# Reshaping a minibinder for a blue copper domain

The starting design is an 81-residue minibinder with one N-terminal strand followed by helices. Its target is a blue (type 1) copper domain-containing protein from Betaproteobacteria.

Target sequence: MQFKPAALTVKRGDRVVWVNRDVVPHNATADKAFASPAIAPGASWATTVSKPGQHAYVCTLHPMMKATLAVK

Starting design: SITTVEADTDDEEYRSLYRRAHAEIYENYLLGPDAARRVMRRYYREFRRRGWSKKGAIALFETFAAQDPFFAELVADLAAA

Computed backbone of the complex, before any changes:
Amino acid sequence: MQFKPAALTVKRGDRVVWVNRDVVPHNATADKAFASPAIAPGASWATTVSKPGQHAYVCTLHPMMKATLAVK
Amino acid sequence: SITTVEADTDDEEYRSLYRRAHAEIYENYLLGPDAARRVMRRYYREFRRRGWSKKGAIALFETFAAQDPFFAELVADLAAA
């Protein structure tokens, strides 16, 4: 299980949409940047990203499932 | 602009493991809730060994309960332990 892409670069003010194409719930949690609720299979969650920098995030349900979001 | 991130499992081994867990717990429920509970706890320990959180493992079993409501009792017992 993984985030695709595992490293994403966006610009400040962009919207990022997490789409769960898996058969188990997932979330996307970045300690100081964003925290989605549980995203059910087939569901999605979106947020607008405004804080510049590198943001490591994880699925707290599956902590080995990690990615980064770079905001320019 | 709008950019998408997908959460997915490309690993057929995991998909097979989920299907086997569902089927084996279901089959053992025919023998009684205690037999099914023992099997569910065995799979719970395997997911934890693979690094899943307790909430993550419970969330999987809750998807089984959405398909087969008798799982709800088993999930509640596991979550309480």
């Amino acid at each position: 299980m993984q985030f695709k892409p595992a490293a994403l670069t966006v610009k400040r003010g962009d919207r990022v949409v997490w789409v769960n194409r898996d058969v188990v719930p997932h979330n996307a949690t970045a300690d100081k940047a964003f925290a989605s609720p549980a995203i059910a299979p087939g569901a999605s969650w979106a947020t607008t990203v405004s804080k510049p920098g590198q943001h490591a995030y994880v699925c707290t349900l599956h902590p080995m499932m990690k990615a980064t979001l770079a905001v320019k | 602009s709008i950019t998408t991130v997908e959460a997915d499992t490309d690993d057929e081994e995991y998909r097979s493991l989920y299907r086997r867990a569902h089927a084996e717990i279901y089959e053992n429920y025919l023998l009684g809730p205690d037999a099914a509970r023992r099997v569910m706890r065995r799979y719970y320990r395997e997911f934890r060994r693979r690094g899943w959180s307790k909430k993550g493992a419970i969330a999987l079993f809750e998807t089984f309960a959405a398909q087969d409501p008798f799982f709800a009792e088993l999930v509640a017992d596991l979550a309480a332990a």

All structures here, and all judgments of whether binding rises, falls or holds, are computed rather than measured.

The binder's strand pairs backbone to backbone with the target strand containing Arg15, Val17 and Val19, and also touches the target's N-terminal loop. Binder Tyr18, Ala59, Leu60 and Thr63 cover a hydrophobic target patch made of Val23, Val24 and Pro25. Binder Trp52 and Ser53 reach the target loop spanning Thr60 to His62. Changes always refer to binder residues, and each design is compared with the parent sequence, the best so far.

## Design 1

According to the prediction, the Ser1→Trp + Asp10→Glu + Leu60→Ile variant binds far worse than the parent sequence. No reliable docked arrangement emerges. In the parent, Ser1 hydrogen-bonds to target Asp14, Asp10 forms a salt bridge with target Lys4, and Leu60 rests on target Val24. Tryptophan's bulk or isoleucine's branching could disturb the fit, but the three changes cannot be separated.

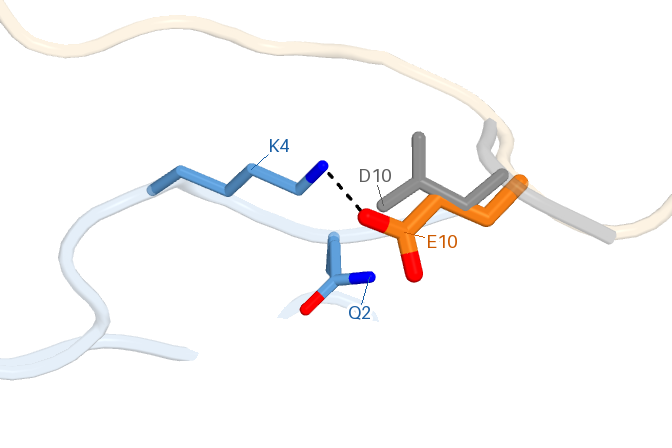
Asp10→Glu near target Gln2 and Lys4, with the old side chain gray, the new one orange and target residues blue. In every panel, a dashed line is a polar contact in that particular model; the text follows the consensus of the predictions, so the two can differ.

## Design 2

With Asp11→Ser + Tyr18→Phe, predicted affinity is roughly maintained, and the parent stays. Phenylalanine covers target Val23 and Val24 as tyrosine does, suggesting that the ring matters more than the hydroxyl on this nonpolar surface. Neither residue at position 11 keeps a lasting hold on the target. Nearby, binder Thr9 loses touch with target Met1.

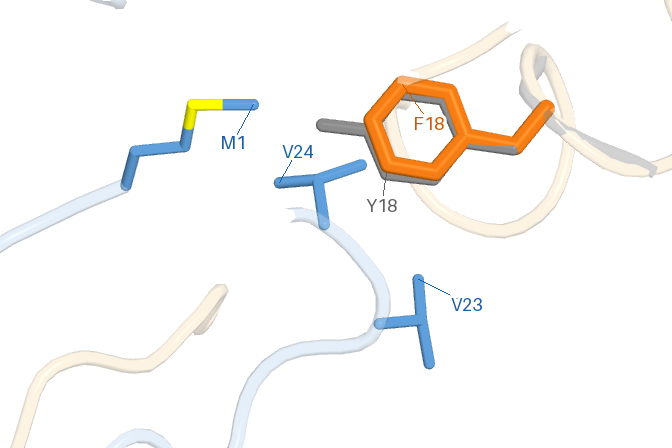
Tyr18→Phe beside target Met1, Val23 and Val24.

## Design 3

For the binder carrying Trp52→Val + Ala59→Arg, modelled association is strongly disfavored relative to the parent, and the placement is uncertain. Valine probably cannot span target Met1 and His62 as the tryptophan ring does. Arginine, meanwhile, puts a long, charged side chain where alanine sits against target Pro25. Either could account for the loss.

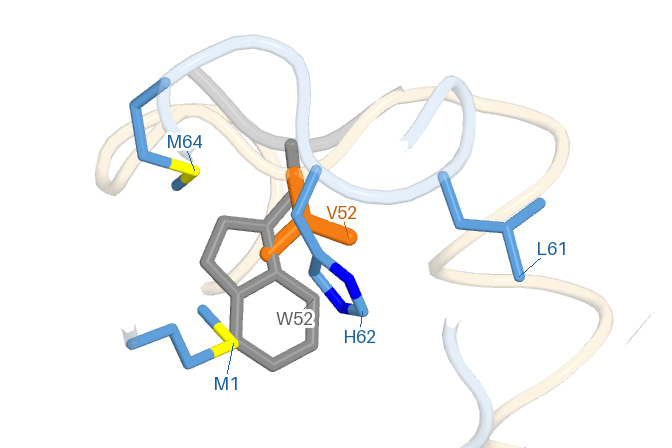
Trp52→Val with target Met1, Leu61, His62 and Met64.

## Design 4

Per the model, Ser1→Leu + Val5→Leu + Lys55→Ala probably impairs recognition. Leu1 leans on target Asp14 but loses the hydrogen bond to it. Leu5 keeps the strand pairing and the contact with target Trp18, while trading target Phe3 for Pro5, Leu8 and Val16. Position 55 only grazes target Leu61 either way. Valine may suit the strand better, though the lost hydrogen bond could also be responsible.

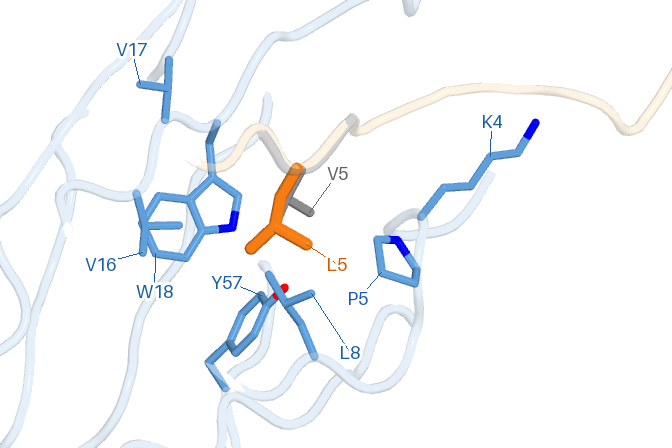
Val5→Leu among target Pro5, Leu8, Val16 and Trp18.

## Design 5

The Ser1→Ile + Val5→Asp + Arg15→Gln variant is predicted to bind far worse, with no dependable bound structure. My main suspect is Asp5, which brings a charge to the spot where valine nestles against target Phe3 and Trp18. However, Ser1 and its hydroxyl are also gone, as is binder Arg15, which skims target residues 21 to 23.

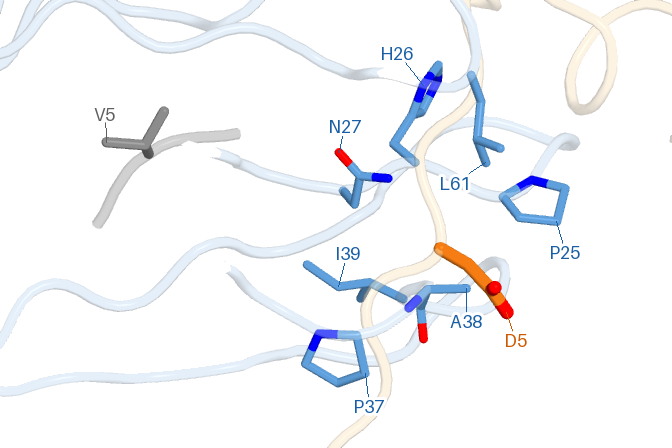
Val5→Asp, with the variant laid onto the earlier design's pose and target Pro25, His26, Asn27 and Leu61 among the residues drawn.

## Design 6

Next is Glu6→Pro + Thr63→Gln, for which computed affinity falls sharply and the model cannot settle the complex. Glu6 pairs through its backbone with target Lys4 and forms a salt bridge with target Arg21. Proline has neither an amide hydrogen nor a charge, so it plausibly disrupts both. Glutamine may also be too long and polar to replace Thr63 against target Pro25.

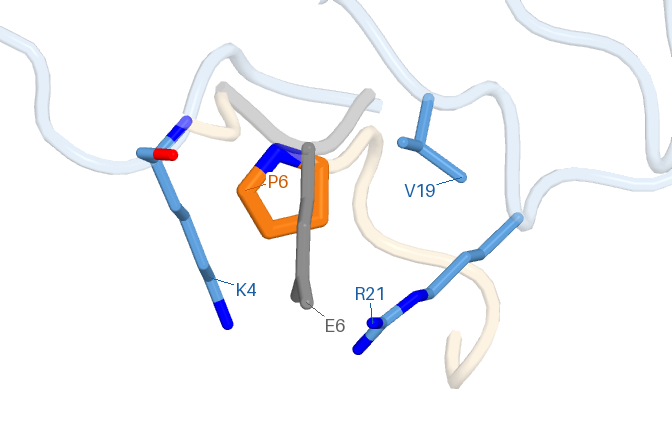
Glu6→Pro near target Lys4, Val19 and Arg21.

## Design 7

With Thr9→Tyr + Trp52→Arg, predicted association is much less favorable than the parent's, and no trustworthy geometry results. Thr9 touches target Met1 and hydrogen-bonds to target Asp22, a role tyrosine may be too large to fill. As in design 3, a replacement of Trp52 accompanies a large loss. That hints at a need for the aromatic ring, although neither design changes it alone.

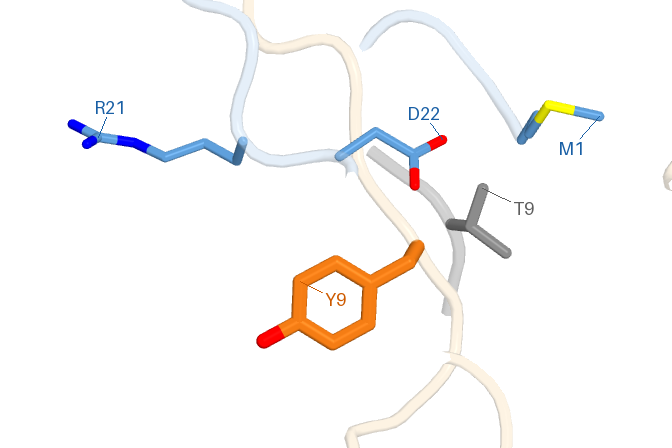
Thr9→Tyr near target Met1, Arg21 and Asp22.

## Design 8

In the model, Thr3→Arg + Glu6→Asp + Asp11→Ser probably enhances recognition, and this becomes the parent sequence. Arg3 keeps the strand pairing and the contact with target Leu8, then reaches further to target Val10 and hydrogen-bonds to the backbone of target Thr9. Its long aliphatic stem and polar tip seem well matched to that mixed surface.

Asp6 preserves the salt bridge with target Arg21, Ser11 still has no stable partner, and binder Thr4 slips off target Val19. Arg3 is the likeliest contributor, but it is not tested alone.

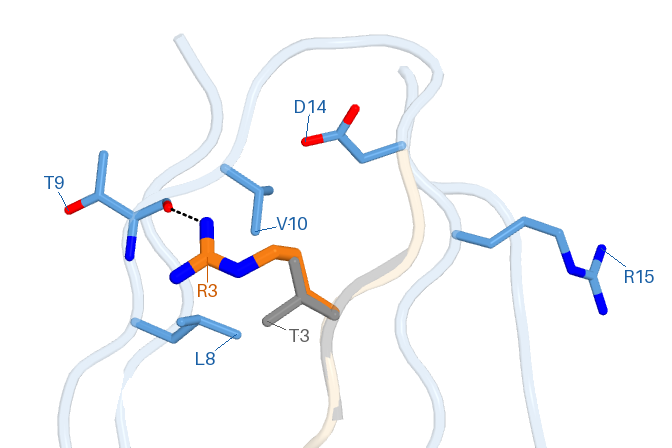
Thr3→Arg with target Leu8, Thr9, Val10, Asp14 and Arg15.

## Design 9

The prediction has Asp8→Gly + Tyr14→Thr + Lys55→Glu binding better than the parent, and all three changes carry forward. Gly8 gives up the salt bridge to target Lys4 and the packing against target Arg21, keeping only its backbone bond to target Gln2. Thr14 settles against target Met1 and Val24, whereas tyrosine merely brushes target Met64. Position 55 remains peripheral.

Binder Ala7 also loses its backbone bond to target Asp22, and binder Thr9 leaves target Met1. The new packing, or glycine's freedom to turn, may outweigh these losses.

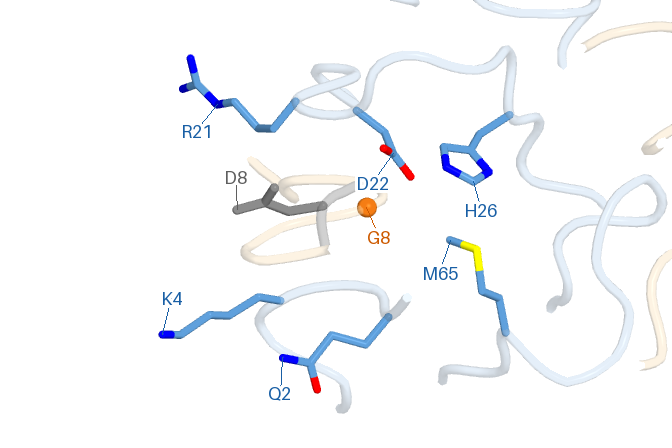
Asp8→Gly near target Gln2, Lys4, Arg21 and Asp22.

## Design 10

For Arg15→Tyr + Ser53→Trp, expected affinity drops steeply, and the binder finds no convincing position. In the parent, binder Arg15 lies against target Val23, while Ser53 hydrogen-bonds to the backbone of target Thr60 and Leu61. Tryptophan lacks serine's hydroxyl and probably cannot fit so close to that loop, though Tyr15 may share the blame.

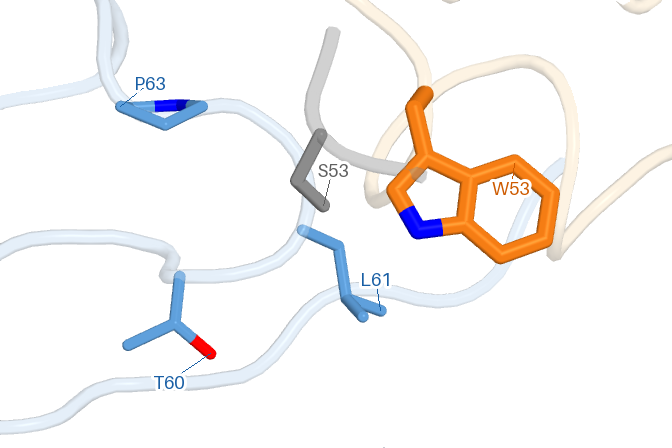
Ser53→Trp near target Thr60, Leu61 and Pro63, with the variant laid onto the earlier design's pose.

## Design 11

For the binder carrying Thr4→Glu + Thr63→Val, computed association is favored over the parent's, making this the new parent sequence. Where Thr4 makes only glancing contacts, Glu4 lies across target Val19 and forms a salt bridge with target Arg21. Val63 stays on target Pro25, swapping a hydroxyl for a methyl that should suit the nonpolar ring. Either change may help.

The neighboring backbone also adjusts. Binder Ala7 gains contact with target Trp18, and its backbone bond to target Arg21 gives way to bonds from binder Gly8 and Asp10.

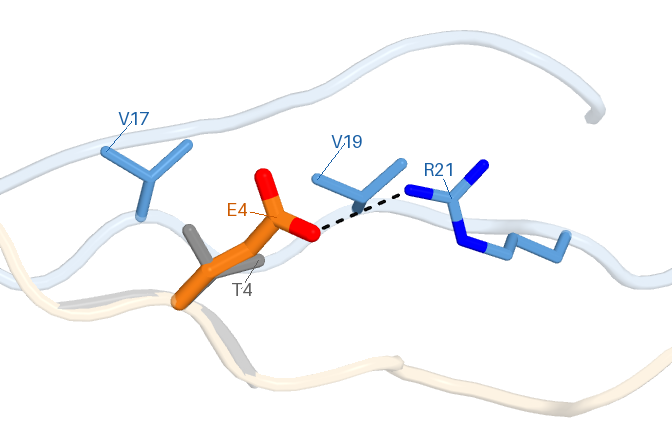
Thr4→Glu beside target Val17, Val19 and Arg21.

## Design 12

Per the model, Ile2→Glu + Leu60→Ser + Phe70→Gly probably impairs recognition severely. Unlike the loosely engaged isoleucine, Glu2 forms a salt bridge with target Arg15 and rests on target Val17. Ser60, however, largely loses leucine's hydrophobic contact with target Val24. Position 70 has no persistent target contact, but glycine there could destabilize the binder's helix. Elsewhere, binder Thr9 gains a backbone bond to target Gln2, and binder Asp10 loses its bond to target Arg21.

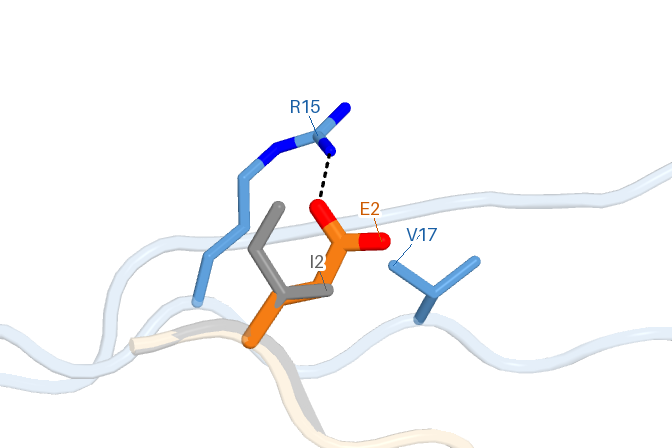
Ile2→Glu with target Arg15 and Val17.

## Design 13

According to the prediction, Thr9→Ala + Tyr18→Phe + Ala23→Arg binds about as well as the parent, which is retained. Phe18 keeps the contact with target Val23, and position 23 of the binder stays out of the interface. Ala9 still touches target Lys4 and adds a backbone bond to target Gln2.

Binder Asp10 now engages target Met1, Gln2 and Lys4, while binder Asp6 and Gly8 release target Arg21. The loop appears to exchange one set of partners for a comparable one.

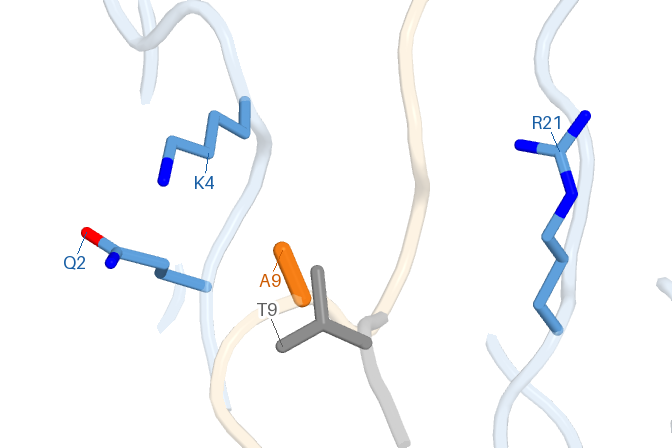
Thr9→Ala near target Gln2, Lys4 and Arg21.

## Design 14

With Ile2→Glu + Thr9→Ala + Tyr29→Phe, modelled affinity is essentially maintained, so the parent stands. Ala9 comes with the same loop rearrangement as in design 13, and position 29 makes no lasting target contact. Glu2 again pairs with target Arg15, without a net gain. Its presence here suggests that the large loss in design 12 owes more to Ser60 or Gly70.

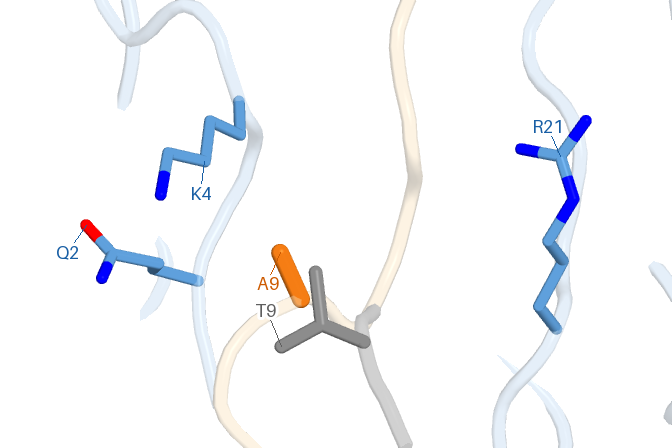
Thr9→Ala with target Gln2, Lys4 and Arg21.

## Design 15

For the binder carrying Ile2→Glu + Arg50→His, predicted association is disfavored relative to the parent. Glu2 makes its usual contacts with target Arg15 and Val17, and both arginine and histidine at position 50 only skim target Met64. The contacts do not explain this decline.

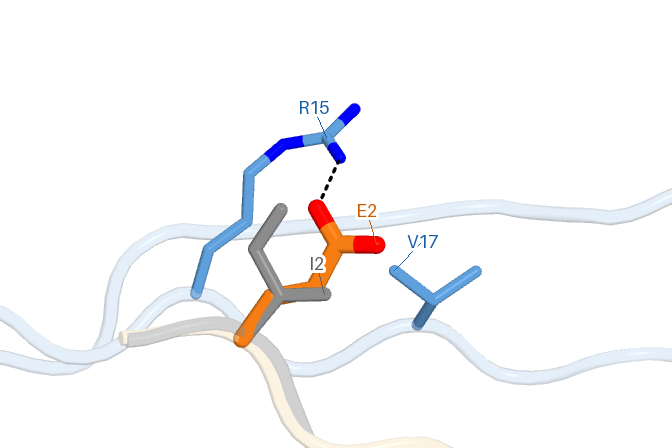
Ile2→Glu beside target Arg15 and Val17.

## Design 16

In the model, Ile2→Glu + Thr9→Gly + Glu27→Arg probably weakens recognition. Glu2 bridges to target Arg15 once more, and position 27 has no regular target partner. Gly9 loses threonine's packing on target Lys4, and binder Asp6 and Gly8 let go of target Arg21. The compensating Asp10 contacts seen with alanine are absent, which may explain the loss, though the other changes could contribute.

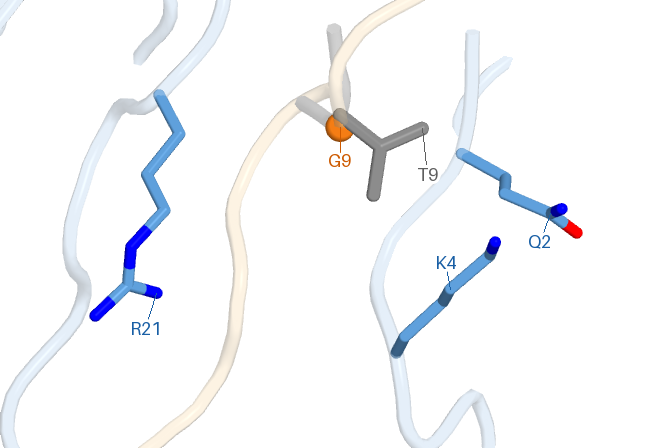
Thr9→Gly near target Gln2, Lys4 and Arg21.

## The best design and what the target wants

Design 11 is the overall best, with a confidently modelled interface and far better predicted binding than the start. It carries Thr3→Arg + Thr4→Glu + Glu6→Asp + Asp8→Gly + Asp11→Ser + Tyr14→Thr + Lys55→Glu + Thr63→Val.

Final sequence: SIREVDAGTDSEETRSLYRRAHAEIYENYLLGPDAARRVMRRYYREFRRRGWSKEGAIALFEVFAAQDPFFAELVADLAAA

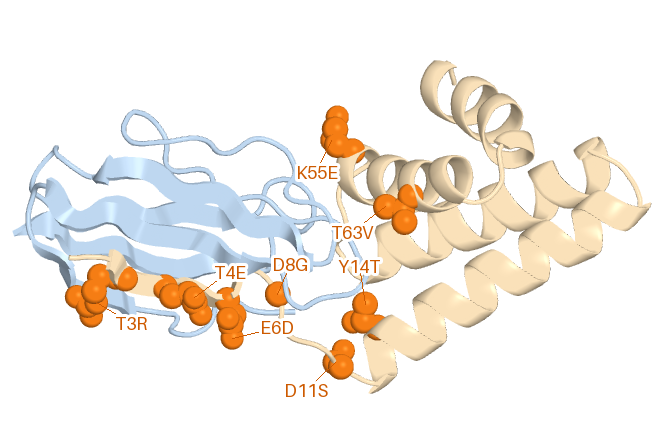
The final complex, with the target pale blue, the binder pale orange and side chains that differ from the start as orange spheres.

The predictions favor an unbroken binder strand paired along target Arg15, Val17 and Val19. It carries serine at position 1 for target Asp14, arginine at 3 reaching target Leu8 to Val10, and small hydrophobic residues at 5 and 7 against target Phe3 and Trp18. Acidic side chains at 4 and 6 complement target Arg21. The following loop does well with glycine at 8 and threonine or alanine at 9.

Over target Val23, Val24 and Pro25, the predictions favor mostly nonpolar cover from binder Thr14, an aromatic ring at 18, Ala59, Leu60 and Val63. Binder Trp52 spans target Met1, Val24 and His62, and the small Ser53 bonds to the backbone of target Thr60 and Leu61.

Since the changes come in groups, the cautions are inferences. The predictions argue against charge at binder position 5, proline at 6, glycine or tyrosine at 9, replacing Trp52, bulk at 53, and polar substitutions at 59, 60 or 63. An extra salt bridge is not enough by itself, as no design with Glu2 is predicted to improve on its parent.